Biochemist: The target is a halobacterial output domain-containing protein from Halomicrobium.

Target sequence: MTTTSVKRHAQTPSLRVVDAVAAETDTDPTELTPLGTVIDADALDALVSSAGDLSVNFEYEGYRISIDSDDQLALEPLSEEI

Starting nanobody, numbered sequentially along the chain: DVQLVESGGGLVQAGGSLRLSCAASGFTFSDYDMYWGRQAPGKGREWVSGIFQSPTATAYAKSVKGRFTISRDNAKNTLYLQMNNLKPEDTALYYCARVVFSPEGYDYWGQGTQVTVSS

Co-folded model of the target and the binder:
Amino acid sequence: MTTTSVKRHAQTPSLRVVDAVAAETDTDPTELTPLGTVIDADALDALVSSAGDLSVNFEYEGYRISIDSDDQLALEPLSEEI
Amino acid sequence: DVQLVESGGGLVQAGGSLRLSCAASGFTFSDYDMYWGRQAPGKGREWVSGIFQSPTATAYAKSVKGRFTISRDNAKNTLYLQMNNLKPEDTALYYCARVVFSPEGYDYWGQGTQVTVSS
């Protein structure tokens, strides 16, 4: 599991995810699959920002994304095999 | 009318397992994110686990992550919560809720199903 340090700027959780994946894959963020087609970005932002101690997990751009209310964001490459 | 009916609660010893179900009716279930909350006596409501319209997108309170698994079956209009390695502090009334874009984050709750974990 790879834990990536996130920006200190006040970004929404959804923007932090897109930026982290773009950085990890060395890709322009505008070239990535729109996050909103994979997960409700407003719901993601609300959950991470409003709940105390929780974790959100989903799949995006070939990664399993874990993000929590403690500003921890992890990107784990999905397995191609069992 | 929107209805959410929880079932599957009961009395279980610590370390045990229960599977909760939430039967939904009166709306297009697959169009909504759903979640489980719980309330123990003398405490406020606690958010437990949520699932998005995409069933692989899930959220957990850290206190239950690794022990509880949320899932949904859109063909059956049913939300599930598999609870493993139960602890006395998990004792509560468990309810499912439909997520909406509002200040509270939901608009309908079920009546709840009681889970009691004995030590």
């Amino acid at each position: 599991m790879t834990t990536t340090s996130v920006k200190r700027h006040a970004q929404t959780p959804s923007l932090r995810v897109v930026d982290a994946v773009a950085a990890e894959t060395d890709t322009d963020p505008t070239e990535l699959t729109p996050l909103g087609t994979v997960i409700d970005a407003d719901a993601l932002d609300a959950l991470v920002s409003s709940a105390g101690d929780l974790s959100v997990n989903f799949e995006y751009e070939g990664y399993r994304i874990s993000i929590d209310s403690d500003d921890q964001l992890a990107l784990e490459p999905l397995s191609e095999e069992i | 009318d929107v209805q959410l009916v929880e079932s599957g609660g009961g009395l279980v010893q610590a370390g045990g397992s229960l599977r909760l179900s939430c039967a939904a009716s009166g709306f297009t279930f697959s169009d909504y994110d759903m979640y489980w909350g719980r309330q123990a006596p003398g405490k406020g409501r606690e958010w437990v686990s949520g699932i998005f319209q995409s069933p692989t997108a899930t959220a957990y309170a850290k206190s239950v992550k690794g022990r509880f698994t949320i899932s949904r079956d859109n063909a059956k209009n049913t939300l599930y919560l598999q609870m493993n390695n139960l602890k006395p502090e998990d004792t509560a009334l468990y309810y499912c809720a439909r997520v909406v874009f509002s200040p509270e984050g939901y608009d309908y709750w079920g009546q709840g199903t009681q889970v009691t974990v004995s030590s």

Structural biologist: Every structure and binding outcome here is a computer prediction, not a measurement.

Biochemist: What happens with the binder substitutions T56N and T58V, both in CDR2?

Structural biologist: That mutant comes out behind the starting design, our reference, in the prediction. Binder T56 only grazes the target, whereas N56 rests against target E59. Position 58 keeps its backbone hydrogen bond with target N57. These contacts don't explain the setback, and neither substitution can be singled out.

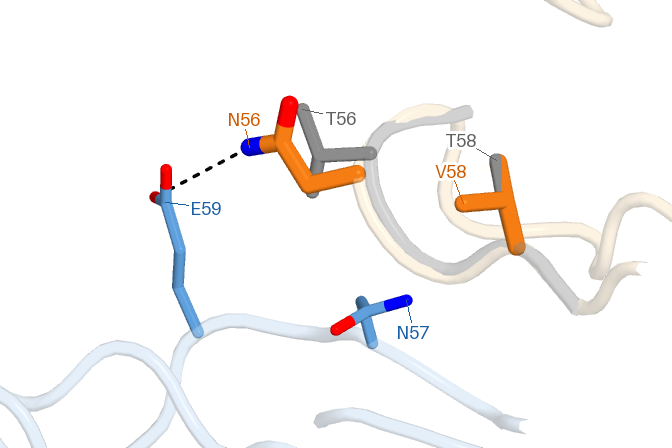
T56N and T58V near target N57 and E59, with old side chains gray, new ones orange and target residues blue. Only one of the repeated predictions is pictured each time, with dashes for its possible hydrogen bonds; the text follows the consensus of the predictions, so the two can differ.

Biochemist: And T58S alone?

Structural biologist: It also falls behind in the prediction. Serine keeps the same backbone bond to target N57, so the cause is unclear. Perhaps threonine's combination of branching and a hydroxyl helps shape this stretch.

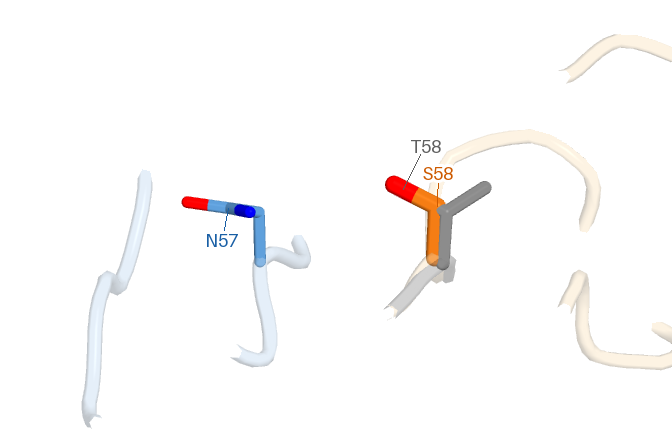
T58S beside target N57.

Biochemist: What about F52S with S54R, also in CDR2?

Structural biologist: The prediction puts this mutant far behind. In the reference, binder F52 lies on a hydrophobic patch formed by target I39, A43, L47 and V56, while S54 just brushes target V38. The mutant cannot be placed reliably. Losing the ring is a plausible cause, though the arginine could contribute.

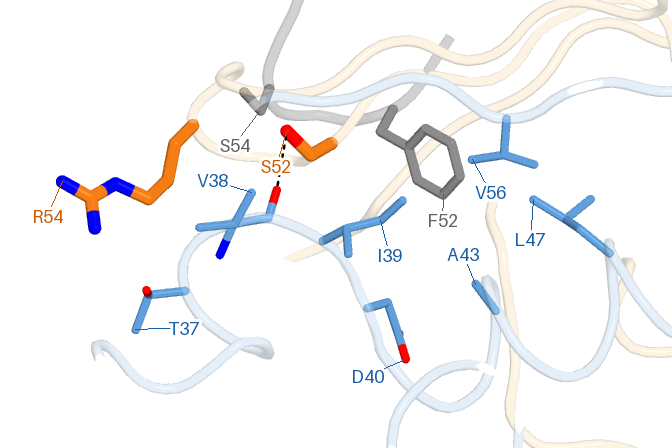
F52S and S54R with target V38, I39, A43, L47 and V56.

Biochemist: How does D33N in CDR1 fare?

Structural biologist: It comes out ahead in the prediction and becomes the reference. Binder D33 sits close to target D40, bringing negative charges together. Asparagine is similar in size but neutral, and it hydrogen-bonds to D40, which binder F52 now touches too. The gain probably comes from trading repulsion for a favorable polar contact.

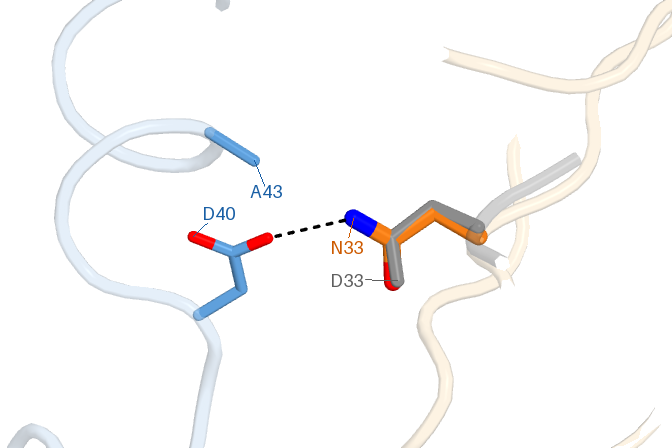
D33N near target D40 and A43.

Biochemist: What does A57L do in CDR2?

Structural biologist: It lands far behind the reference in the prediction. The binder's alanine tucks its methyl group against target I39 and F58, and with leucine no dependable arrangement emerges. The surroundings are hydrophobic, but there seems to be little spare room.

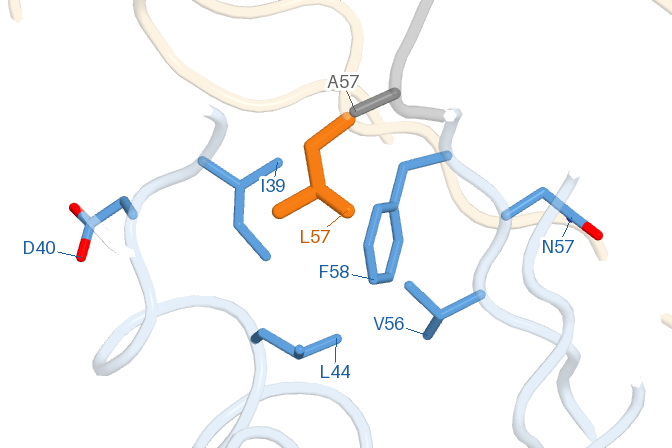
A57L among target I39, L44, V56 and F58.

Biochemist: And F101H, in CDR3?

Structural biologist: It comes out about level in the prediction, and the reference keeps F101. The phenylalanine leans on target D42, while histidine makes no lasting contact. That contact apparently adds little in this design.

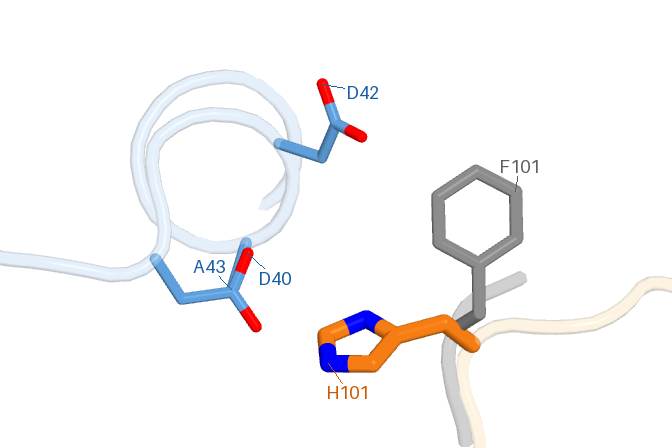
F101H near target D40, D42 and A43.

Biochemist: What about A57Y?

Structural biologist: This mutant trails far behind in the prediction. Alanine's close fit against target I39 and F58 gives way to a complex too uncertain to interpret. With both leucine and tyrosine faring badly, bulk is the likely problem.

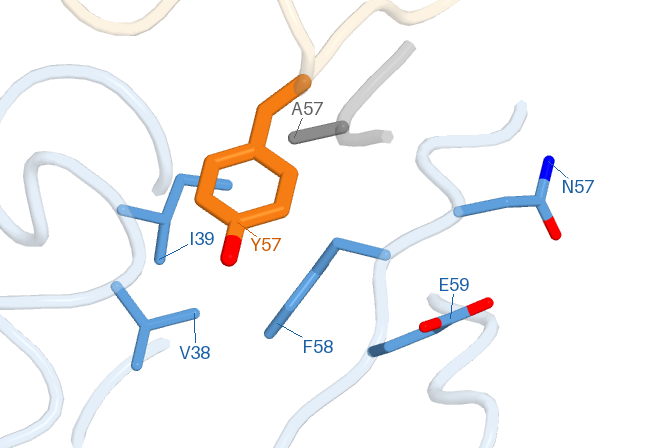
A57Y with target I39, N57, F58 and E59.

Biochemist: How does F52L compare?

Structural biologist: It comes out far behind in the prediction. Binder F52 spans target I39, D40, A43, L44, L47 and V56, and the leucine mutant has no trustworthy placement. Since this substitution stands alone, it suggests that being hydrophobic is insufficient here and that the broad, flat ring matters.

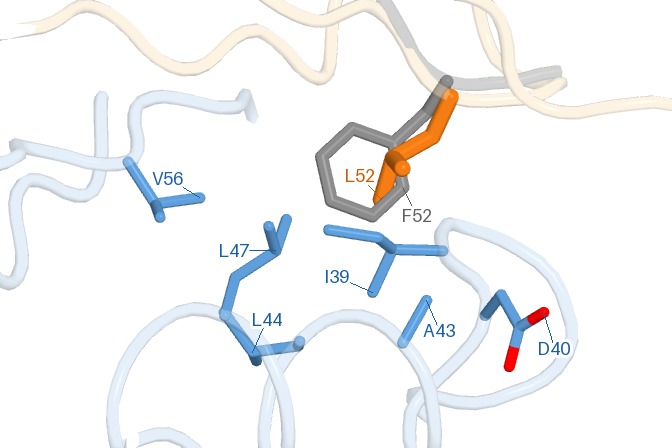
F52L among target I39, D40, A43, L44, L47 and V56.

Biochemist: What about S54V in CDR2 with S102A in CDR3?

Structural biologist: The pair moves ahead in the prediction, joining D33N in the reference. Binder position 54 still only skims target V38, and 102 has no steady contact before or after. The changes lie elsewhere: binder Y35 meets target L47, binder T56 gains a backbone hydrogen bond with target R64, and binder F101 reaches target A43. Meanwhile, binder W47, F52 and K62 stop packing against target L47, L44 and D68, respectively. The loops may settle differently, but neither substitution can take the credit alone.

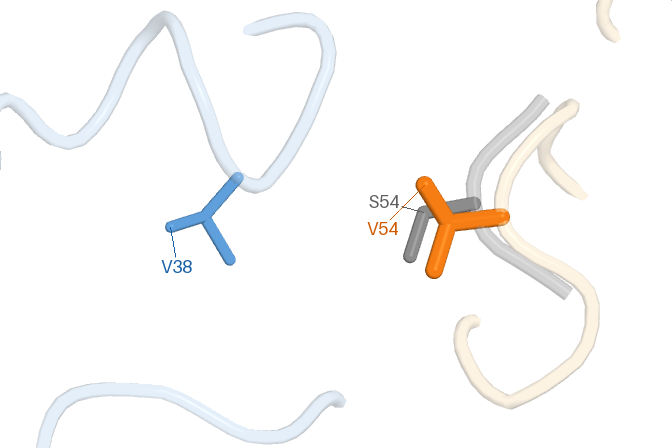
S54V beside target V38.

Biochemist: And E104L in CDR3?

Structural biologist: The prediction places it behind the reference. The glutamate has no regular partner on the target, and leucine merely brushes target A46. Binder Y35 loses target L47 and binder T56 loses its bond with target R64, while binder W47, F52 and T56 pick up target L47, L44 and E59, respectively. The cost may be indirect, through this rearrangement.

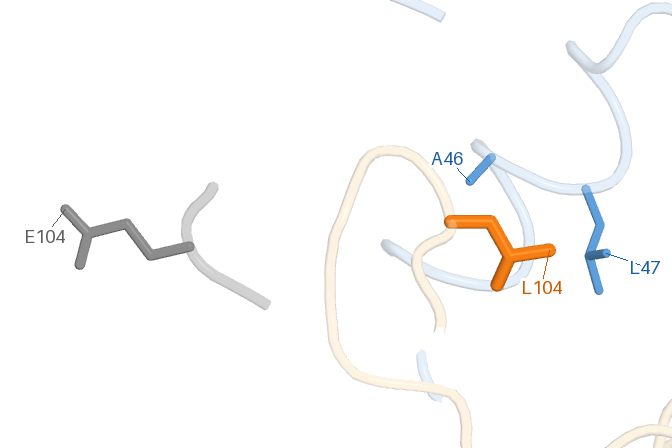
E104L near target A46 and L47, with the old binder overlaid on the new pose.

Biochemist: What happens with F52Y and F101I together?

Structural biologist: They come out far behind in the prediction. In the reference, binder F52 covers its hydrophobic patch, and F101 now lies along target helix residues D42, A43, A46 and L47. The mutant yields no reliable complex. Tyrosine's hydroxyl may be hard to bury, and isoleucine may cover the helix poorly, but their effects cannot be separated.

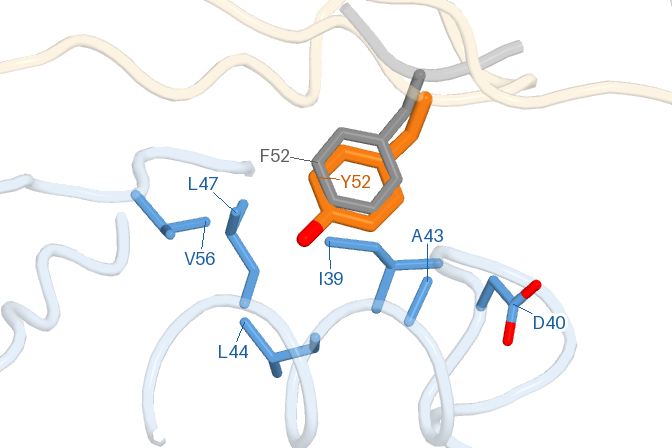
F52Y among target I39, D40, A43, L44, L47 and V56.

Biochemist: How about P103D with D107P, both in CDR3?

Structural biologist: That mutant drops behind in the prediction. Neither position holds a target contact before or after, so contacts offer no explanation. Proline restricts the backbone, and moving it could alter the loop's shape.

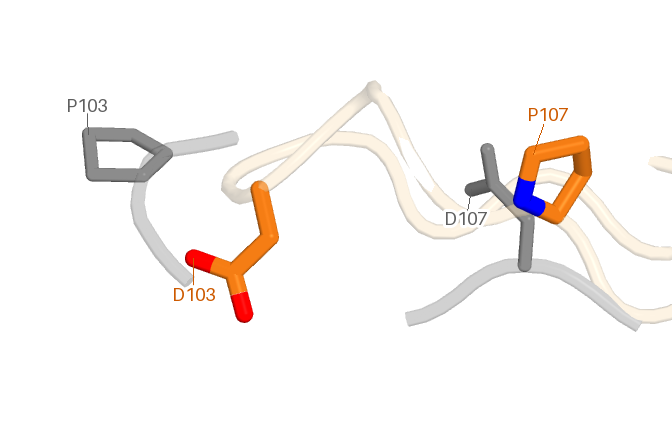
P103D and D107P, with the old binder overlaid on the new pose and no target residue close enough to draw.

Biochemist: What does T56S do?

Structural biologist: It is roughly even with the reference in the prediction and isn't carried forward. The backbone hydrogen bond with target R64 disappears, leaving serine in glancing contact with target N57, F58 and E59. That bond therefore looks dispensable.

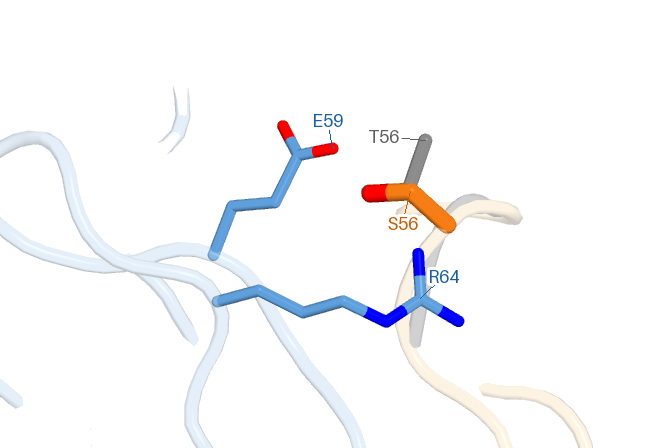
T56S near target E59 and R64.

Biochemist: And F101V?

Structural biologist: Valine comes out behind in the prediction. It keeps none of the ring's contacts with target D42, A43, A46 and L47, probably because it is too short. Among other shifts, binder Y35 leaves target L47, and binder F52 gains target L44.

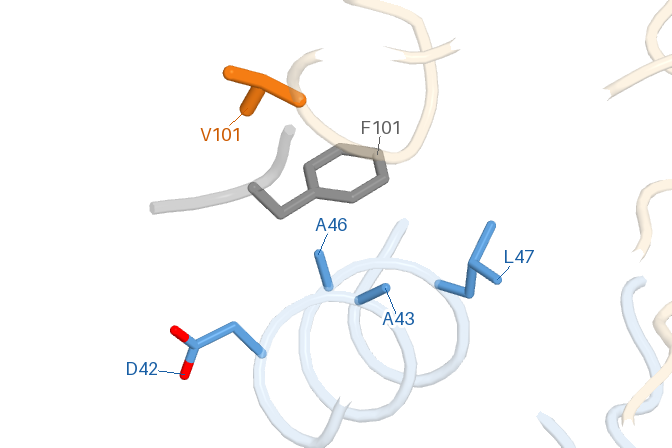
F101V with target D42, A43, A46 and L47.

Biochemist: What if T56S is combined with E104L?

Structural biologist: In the prediction, the combination ends up behind. Binder S56 rests on target E59 instead of bonding with R64, and L104 just reaches target S50, where glutamate has no steady contact. Binder F101 also loses target A43 and A46. Given how each substitution fares alone, E104L is the likelier cause.

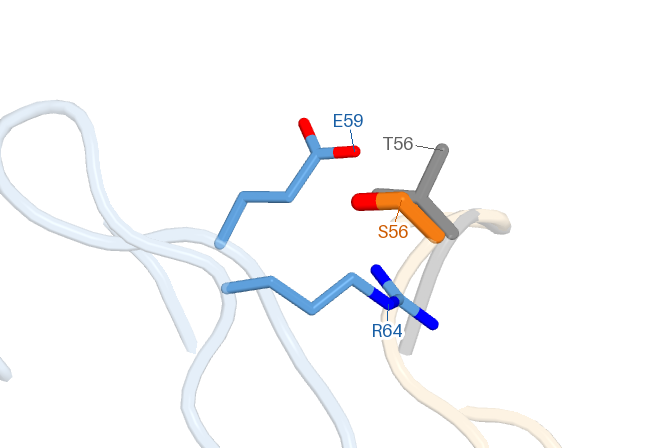
T56S beside target E59 and R64.

Biochemist: And T56S with Y106N in CDR3?

Structural biologist: The prediction has them about level, so the reference stands. Serine again gives up the bond with target R64, and binder position 106 has no stable target contact as either residue, which may be why the change is tolerated.

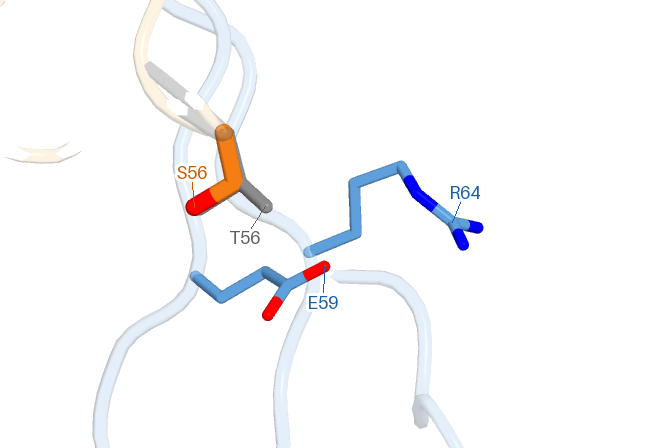
T56S with target E59 and R64.

Biochemist: How does F101G fare?

Structural biologist: It falls behind in the prediction. Glycine has no side chain to lay against target D42, A43, A46 and L47, and binder W47 replaces Y35 on target L47. Together with valine, this suggests the ring matters once it lies along the helix. The level result for histidine belongs to an earlier reference, where F101 touches only target D42.

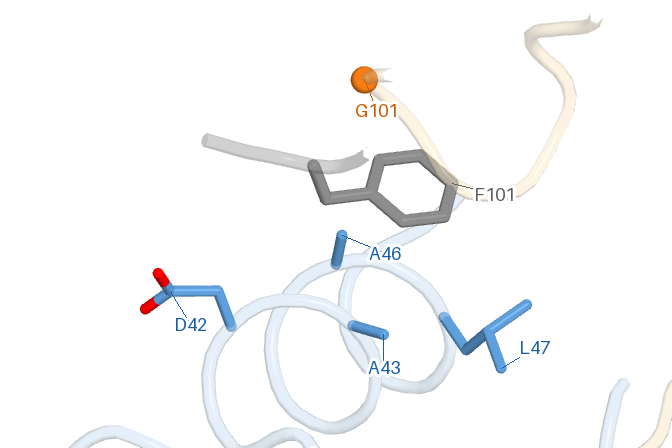
F101G near target D42, A43, A46 and L47.

Biochemist: Which design is best overall?

Structural biologist: The one carrying D33N, S54V and S102A. It comes out far ahead of the start in the prediction, with moderate confidence in its modelled interface.

Final sequence: DVQLVESGGGLVQAGGSLRLSCAASGFTFSDYNMYWGRQAPGKGREWVSGIFQVPTATAYAKSVKGRFTISRDNAKNTLYLQMNNLKPEDTALYYCARVVFAPEGYDYWGQGTQVTVSS

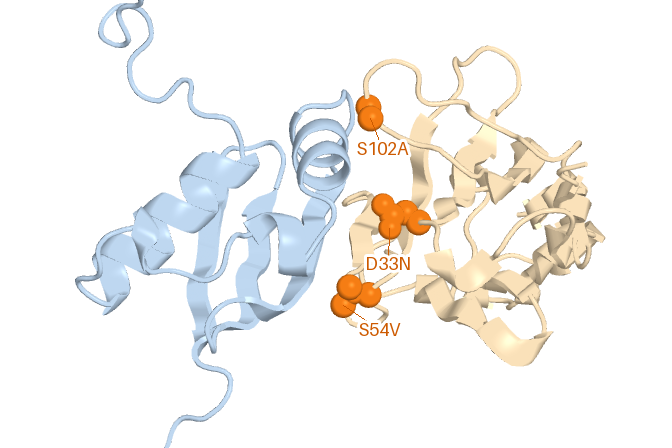
The whole final complex, with the target pale blue, the binder pale orange and the side chains changed by D33N, S54V and S102A as orange spheres.

Biochemist: So what does this target want from a binder?

Structural biologist: The predictions favor phenylalanine at binder position 52, over target I39, A43, L47 and V56, and a small alanine at 57, against target I39 and F58. They favor another phenylalanine at 101 along the target helix, and a neutral hydrogen-bonding asparagine at 33, facing target D40. Binder V54 and A102 are favored as a pair, for reasons that remain uncertain.

Along the target's strand, binder T58 and Y60 pair backbone to backbone with target N57 and S55, and binder A59 sits on target V56. Binder K65 hydrogen-bonds to target S55, and binder K62 forms a salt bridge with target D70. Of these positions only 58 is varied, and threonine is preferred.

The predictions disfavor a negative charge at binder position 33, bulk at 57, replacing the phenylalanine at 52, small side chains at 101 and leucine at 104.